Interviewer: The target is CD-NTase-associated protein 12/Pycsar effector protein TIR domain-containing protein, from Bacillota.

Target sequence: MNSRELLELEQNPYILLFLDNLYKKRICEYHDLFNSWTNCFIEAGIQVFIVKKEIKDKRDLNPNFIYIDSCDNEVYSDFHIYQKKSIFGKEQIIYKSCFFVIYESKILKEFKRINQLTLEKALFLAIDKKNEKNNKKIKKMIDMNKKL

Starting minibinder: SEEYFRYEIMRIIIYLEDLVADDPEARRGVAEVRRAFEAGAPLRELIEFLLRVARKIQAERRRRGVPPGSLADIFLSHAERLREEFEEWERRR

Co-folded model of the target and the binder:
Amino acid sequence: MNSRELLELEQNPYILLFLDNLYKKRICEYHDLFNSWTNCFIEAGIQVFIVKKEIKDKRDLNPNFIYIDSCDNEVYSDFHIYQKKSIFGKEQIIYKSCFFVIYESKILKEFKRINQLTLEKALFLAIDKKNEKNNKKIKKMIDMNKKL
Amino acid sequence: SEEYFRYEIMRIIIYLEDLVADDPEARRGVAEVRRAFEAGAPLRELIEFLLRVARKIQAERRRRGVPPGSLADIFLSHAERLREEFEEWERRR
Repeated sequence: MNSRELLELEQNPYILLFLDNLYKKRICEYHDLFNSWTNCFIEAGIQVFIVKKEIKDKRDLNPNFIYIDSCDNEVYSDFHIYQKKSIFGKEQIIYKSCFFVIYESKILKEFKRINQLTLEKALFLAIDKKNEKNNKKIKKMIDMNKKL
Repeated sequence: SEEYFRYEIMRIIIYLEDLVADDPEARRGVAEVRRAFEAGAPLRELIEFLLRVARKIQAERRRRGVPPGSLADIFLSHAERLREEFEEWERRR
């Protein structure tokens, strides 16, 4: 799956998490934190997509999330997941971002850390964009009635 | 500014209206806040009213078995932060 496809997974605002590029110690912690927000995502109608290349045990998956088990290597650079730097002639990988709020094929916000505060900010941003669409529809219907 | 607080209050009213769309009692409470907003009630009165309604919604959902970290919890937390911002803004005036 390429970067364009990852920006076009859903028509409504959605969350995209790159789980494979996190430190081993944090992968379970971050997945558990997203799992603890499942009811919020369902209630808000916000789909969570998780990029994870190797799924060894399907029982560990959240049935309410959509898992993507392959993506092109260019995606990681395009989404700023990491950046390769040469420091004293030695290549180092610096991790930049791990999850995103996406709408209309655009990254609305990228986040470097996963915690209660960043999940809340991501959720509110997604809800705001979802409501903005509905408000525009209502205003459009009102304007049509005035022209009659 | 006063315009900022009115905008944020209306945002939270809309969030709560969506959340409680299928709960007639909660809908009446949110509608009362909206009516006060549309009537031009003072900001302090609106924020306190919004918080009372948001707290009632959160408590009722918790009583029904909705776990912590639900939308009701998050909207209430957002409203509480708005009150903190309002109190700081008033202090600076």

Designer: Every structure and outcome here is a model's prediction rather than a measurement.

Interviewer: The first step pairs P67I with F75W. The binder's loop residue Pro67 grazes target Asn39, and Phe75, in helix 4, rests on target Phe124 and Ile127. Is complex formation favoured or disfavoured?

Designer: Strongly disfavoured in the prediction, with no reliable pose. Tryptophan may be too bulky here, or losing proline may loosen the loop.

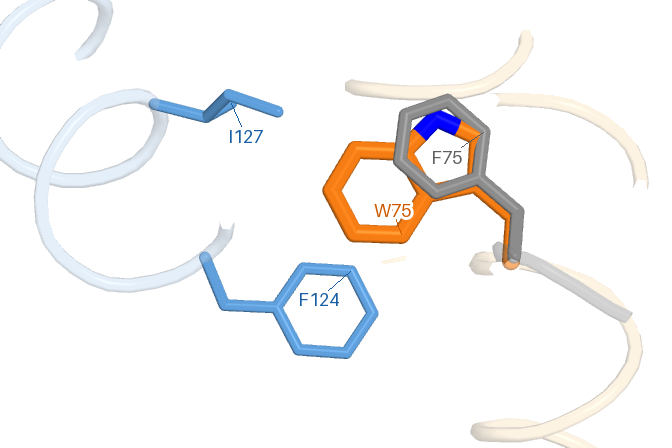
F75W beside target Phe124 and Ile127, with the old side chain gray, the new one orange and target residues blue. Dashes in these pictures mark polar contacts in a single prediction; the text counts only contacts that most of the models share.

Interviewer: Next come D18Y and L71Y. Asp18, in helix 1, brushes target Asn131. Leu71, in helix 4, contacts target Cys40, Glu43 and Ala44, with a backbone hydrogen bond to Glu43. How does this variant bind?

Designer: Far more weakly than the working design, by prediction. No convincing complex forms; perhaps a ring overfills leucine's site.

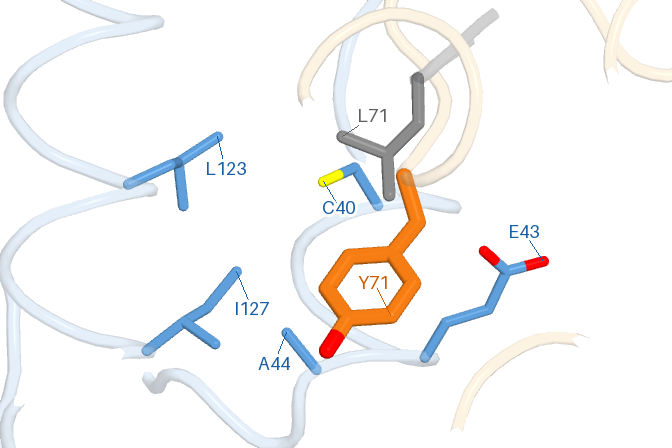
L71Y with target Cys40, Glu43, Ala44, Leu123 and Ile127.

Interviewer: Take Y15L with H78Q. Tyr15, in helix 1, lies against target Phe124 and Ile127 and hydrogen-bonds to Asp128; His78, in helix 4, also touches Phe124. True or false: binding stays about equal?

Designer: False; predicted binding is far worse, and the pose uncertain. Removing two rings from around Phe124 probably costs packing.

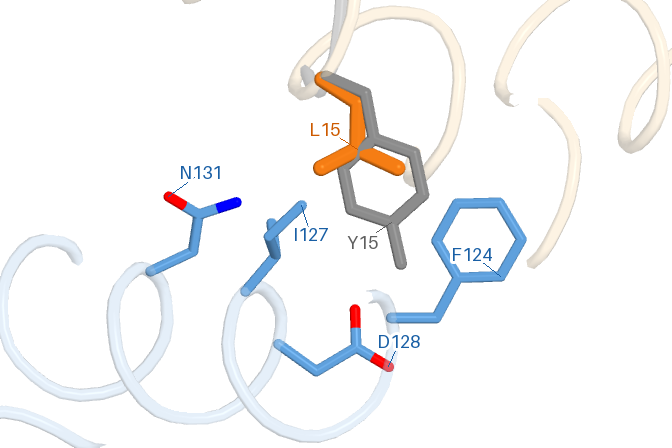
Y15L with target Phe124, Ile127, Asp128 and Asn131.

Interviewer: Do I14K and H78F favour the complex? Ile14 has no steady partner, while His78 leans on target Phe124.

Designer: Predicted formation is essentially unaffected. Lys14 reaches target Asn134 and Phe78 keeps the Phe124 contact, but binder Phe75 loses Ile127. Gains and losses may cancel, so we keep neither replacement.

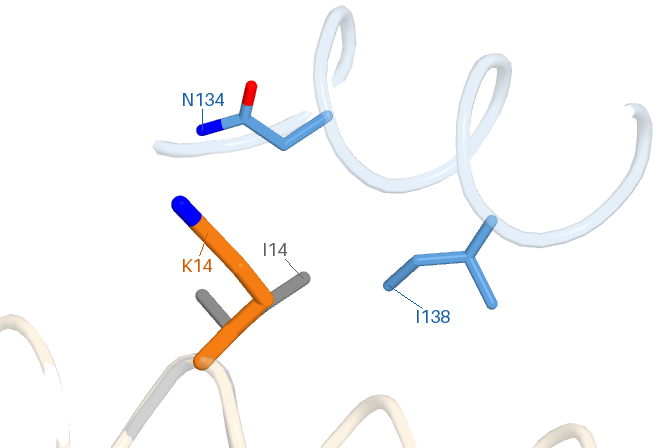
I14K near target Asn134 and Ile138.

Interviewer: Describe binding with Y15I and I74G. Tyr15 meets target Phe124, Ile127 and Asp128; Ile74 sits against Trp37, Cys40 and Phe124.

Designer: It is predicted to be much weaker, with no dependable pose. Glycine likely leaves a hydrophobic gap and destabilises helix 4, while isoleucine lacks tyrosine's flat face.

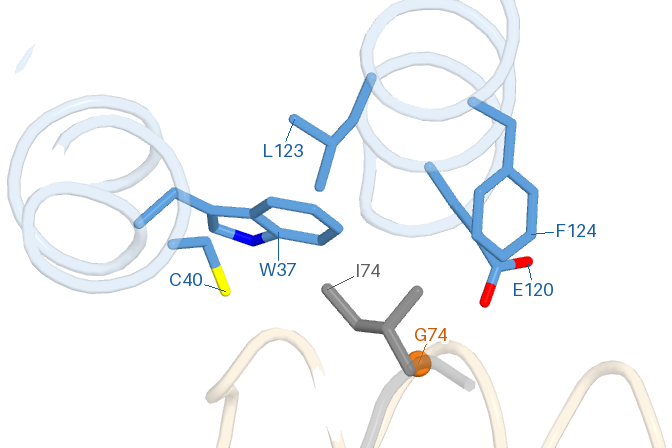
I74G among target Trp37, Cys40, Glu120, Leu123 and Phe124.

Interviewer: Now R11A and D18R. Arg11 forms a salt bridge with target Asp128, and Asp18 skims Asn131. Is binding about equal?

Designer: No, the model makes it far worse and finds no clear pose. Alanine cannot pair with Asp128, and an arginine two turns along apparently cannot substitute.

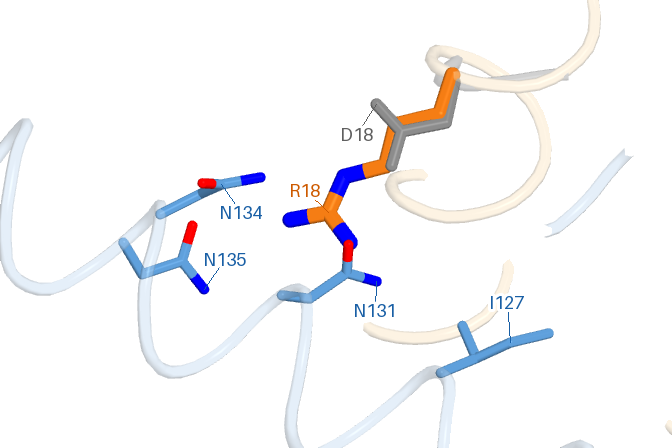
D18R near target Ile127, Asn131, Asn134 and Asn135.

Interviewer: Y15H and D18A alter the ring touching target Phe124, Ile127 and Asp128, and the acid near Asn131. Favoured or disfavoured?

Designer: Disfavoured, the prediction says, and the placement is uncertain. The smaller, more polar histidine may cover that greasy patch poorly.

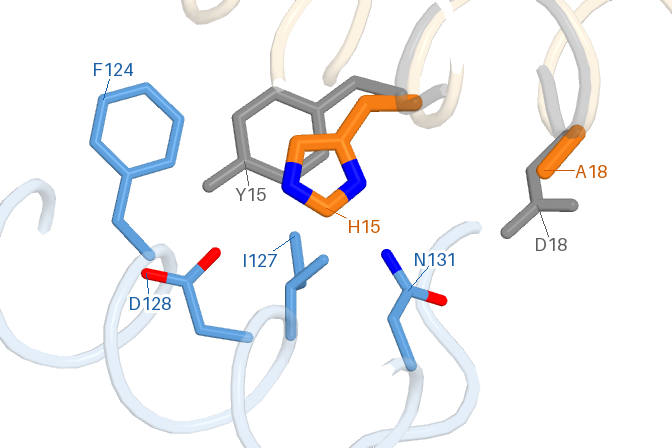
Y15H and D18A with target Phe124, Ile127, Asp128 and Asn131.

Interviewer: What about binding with R61V and L71K? Arg61, in helix 3, makes a salt bridge to target Glu43, which Leu71 touches along with Cys40 and Ala44.

Designer: Expect it to be far weaker; no trustworthy pose emerges. The pair removes a salt bridge and puts charge in a partly nonpolar site, and either could hurt.

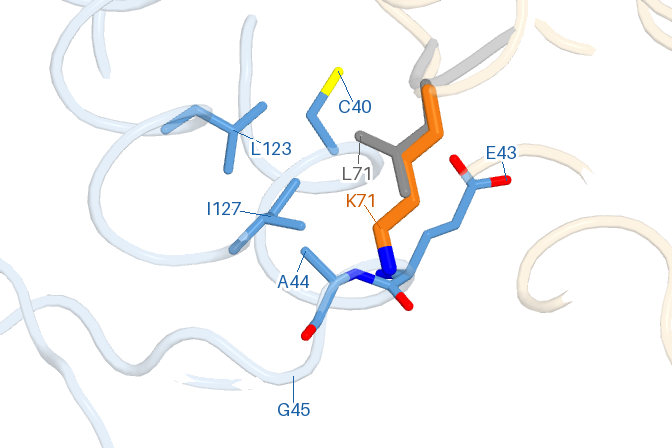
L71K with target Cys40, Glu43, Ala44, Gly45, Leu123 and Ile127.

Interviewer: Consider Y15F and I74V. Tyr15 hydrogen-bonds to target Asp128 beside Phe124 and Ile127; Ile74 contacts Trp37, Cys40 and Phe124. True or false: binding barely changes?

Designer: False; predicted binding improves, and this becomes the working design. Phe15 retains all three partners without the hydrogen bond, Val74 keeps Trp37 and Phe124, and binder Arg11 gains Phe124. Slightly trimmed side chains may let the helices seat better.

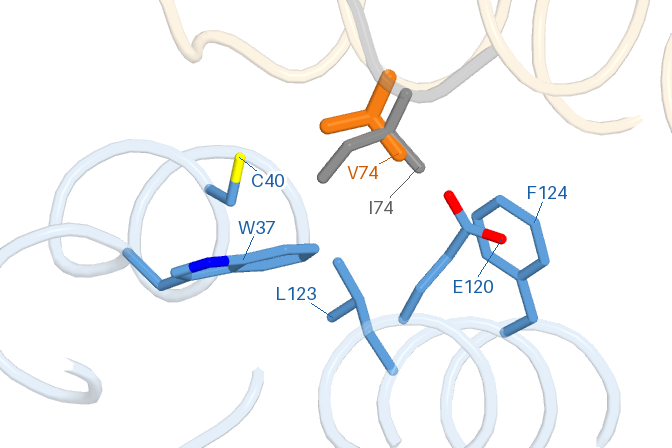
I74V among target Trp37, Cys40, Glu120, Leu123 and Phe124.

Interviewer: Is the complex favoured by I14Y and F15M? Ile14 still lacks a steady partner, and Phe15 touches target Phe124, Ile127 and Asp128.

Designer: The model disfavours it. Tyr14 reaches target Asn134 and Ile138, but Met15 loses Asp128 and binder Arg11 loses Phe124. Flexible methionine may fill the site less well than a ring.

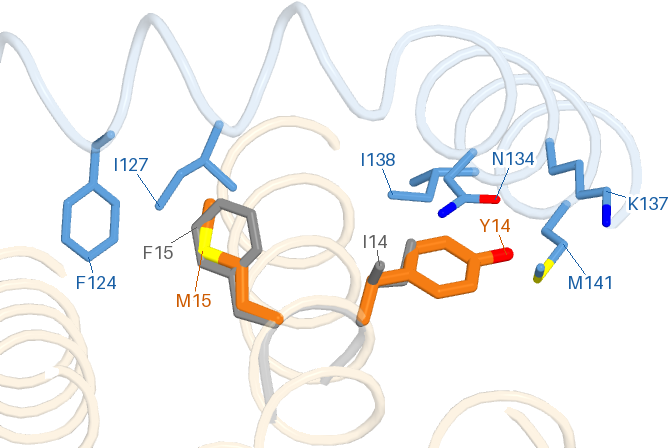
F15M and I14Y with target Phe124, Ile127, Asn134, Lys137, Ile138 and Met141.

Interviewer: How does the variant with R11E and L71T bind? Arg11 engages target Asp128 and Phe124; Leu71 covers Cys40, Glu43 and Ala44.

Designer: Much more weakly in the prediction, without a settled pose. Glutamate probably repels Asp128, and threonine offers less nonpolar surface than leucine.

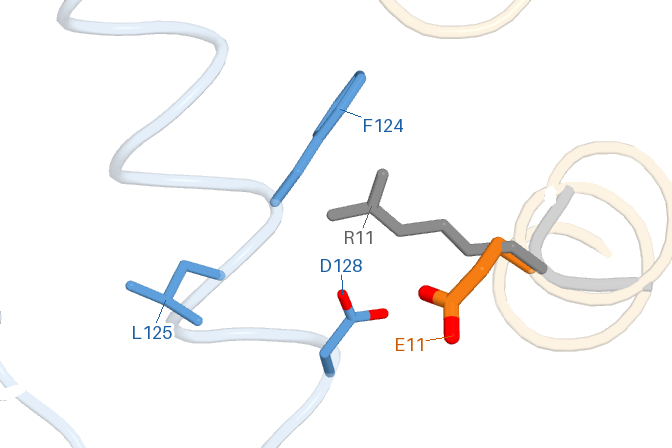
R11E near target Phe124, Leu125 and Asp128.

Interviewer: I14V and D18N change the unengaged Ile14 and the Asp18 that grazes target Asn131. Would binding be about the same?

Designer: No, it is predicted to be better, and both replacements join the working design. Val14 touches Asn131 and Asn18 hydrogen-bonds to it, although binder Arg11 loses Phe124. A neutral amide, able to donate and accept hydrogen bonds, may suit this polar edge.

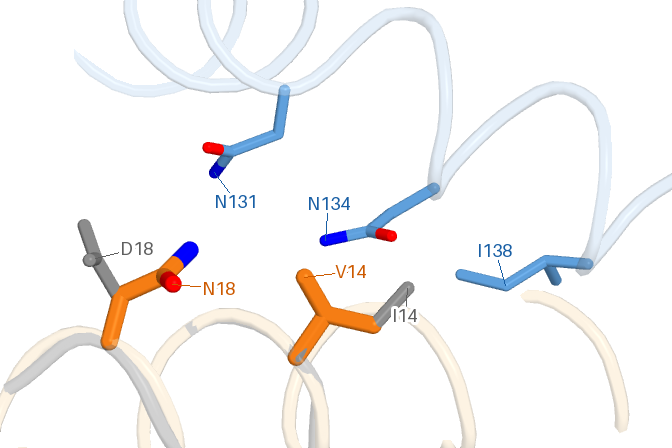
I14V and D18N with target Asn131, Asn134 and Ile138.

Interviewer: Neither Arg6 nor Met10, both in helix 1, holds a steady target contact. Do R6L and M10A favour the complex?

Designer: They do in the model, so we carry both forward. Leu6 just reaches target Asn145 and Lys146, and Ala10 nestles against Ile138 and Met141. Binder Arg11 gains Phe124 and Ile138, and Ile13 gains Met141, while Val14 and Asn18 leave Asn131. Shedding bulk plausibly lets helix 1 draw closer.

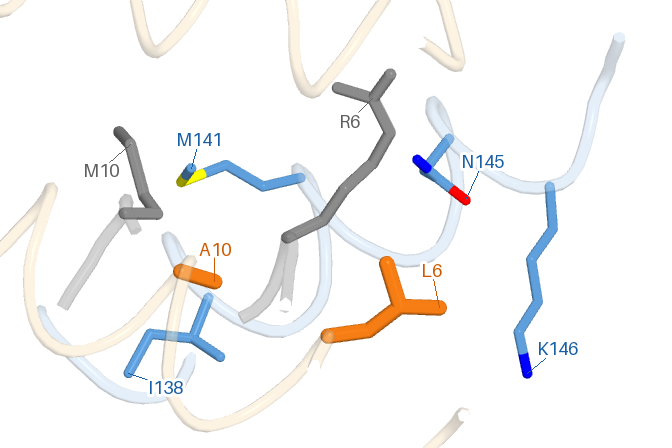
M10A and R6L with target Ile138, Met141, Asn145 and Lys146.

Interviewer: Describe binding with P68E and H78K. Pro68, in the loop, brushes target Asn39; His78 now contacts Phe124 and Glu120, hydrogen-bonding to the latter.

Designer: Computed binding is weaker than the working design's. Glu68 still skims Asn39, and Lys78 keeps Phe124 but loses Glu120 despite the opposite charge. Binder Leu6 settles on Asn145, but Arg11 loses Phe124 and Phe15 loses Asp128. A ring may fit position 78 better, or the loop may need proline.

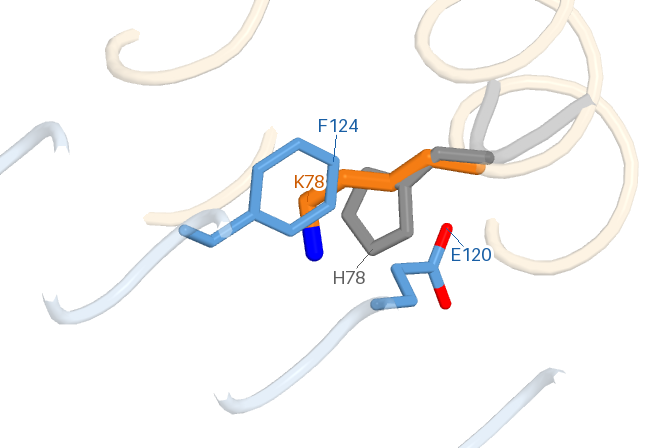
H78K beside target Glu120 and Phe124.

Interviewer: Take F15W and L71N. Phe15 touches target Phe124, Ile127 and Asp128; Leu71 touches Cys40, Glu43 and Ala44. True or false: binding is about equal?

Designer: False; it is predicted to be worse. Trp15 hydrogen-bonds to Asp128 but loses Ile127, and Asn71 adds a hydrogen bond to Glu43 but loses Ala44. Binder Leu6 gains on Asn145, while Arg11 loses Phe124 and His78 its bond to Glu120. The new polar bonds apparently cannot repay those losses.

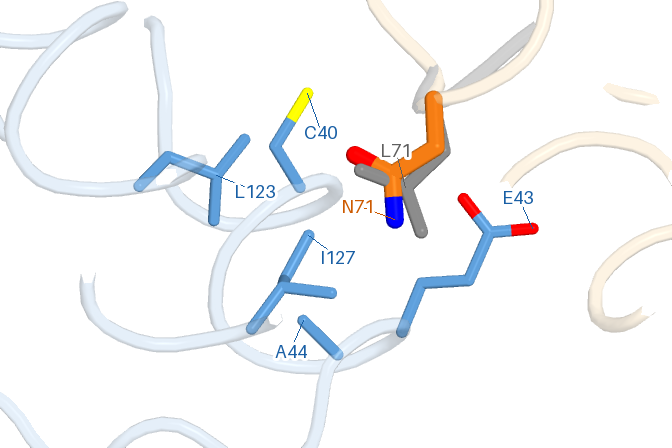
L71N with target Cys40, Glu43, Ala44, Leu123 and Ile127.

Interviewer: And F15G with F37R? Phe15 covers target Phe124, Ile127 and Asp128. Binder Phe37, in helix 2, lies on Met141, Ile142 and Asn145, with a backbone hydrogen bond to Asn145. Favoured or disfavoured?

Designer: Heavily disfavoured by prediction, with no credible pose. Two hydrophobic patches lose their rings at once, which likely explains it.

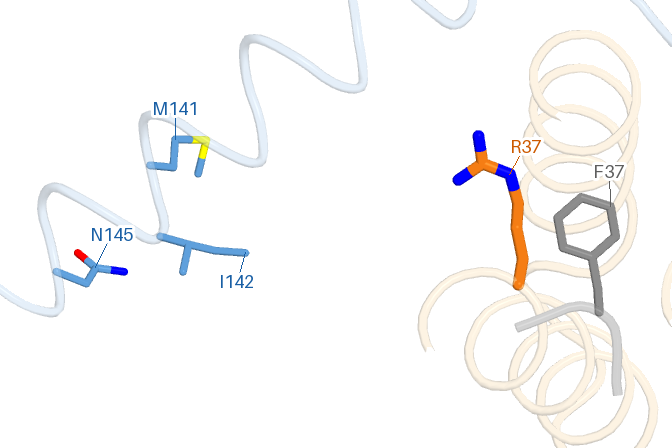
F37R near target Met141, Ile142 and Asn145.

Interviewer: Which design comes out best?

Designer: The one carrying R6L, M10A, I14V, Y15F, D18N and I74V. It is predicted to bind far better than the start, with a confidently modelled interface.

Final sequence: SEEYFLYEIARIIVFLENLVADDPEARRGVAEVRRAFEAGAPLRELIEFLLRVARKIQAERRRRGVPPGSLADVFLSHAERLREEFEEWERRR

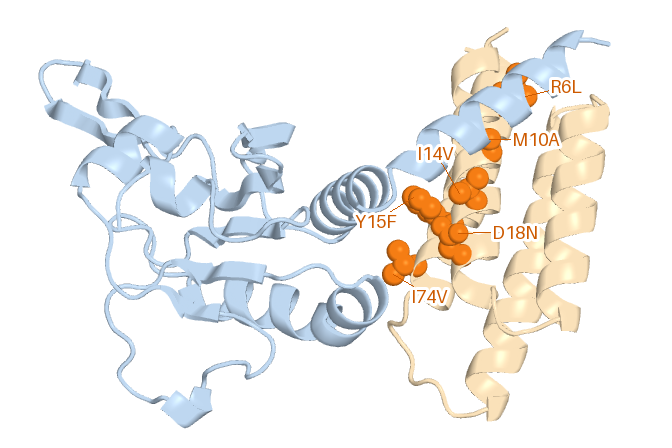
The final complex, target pale blue and binder pale orange, with side chains that differ from the start as orange spheres.

Interviewer: What does this target want from a binder?

Designer: Every step changes two residues, so individual preferences are inferences. The predictions favour surrounding target Phe124 with binder Phe15, Val74, Phe75 and a ring at 78, with Leu71 against target Cys40 and Ala44. A second patch, target Ile138, Met141 and Ile142, takes binder Tyr7, Ile13, Phe37 and a small residue at 10.

Around these, the predictions favour binder Arg11, Arg61 and Arg81 pairing with target Asp128, Glu43 and Glu120, and binder Glu3 with Lys146. Compact Val14 and neutral Asn18 suit the polar edge, where both end up against target Asn134.

They argue against glycine at packing positions, larger rings at 15 or 75, polar or bulky replacements for Leu71, losing Arg11, and trading hydrophobic fit for extra hydrogen bonds.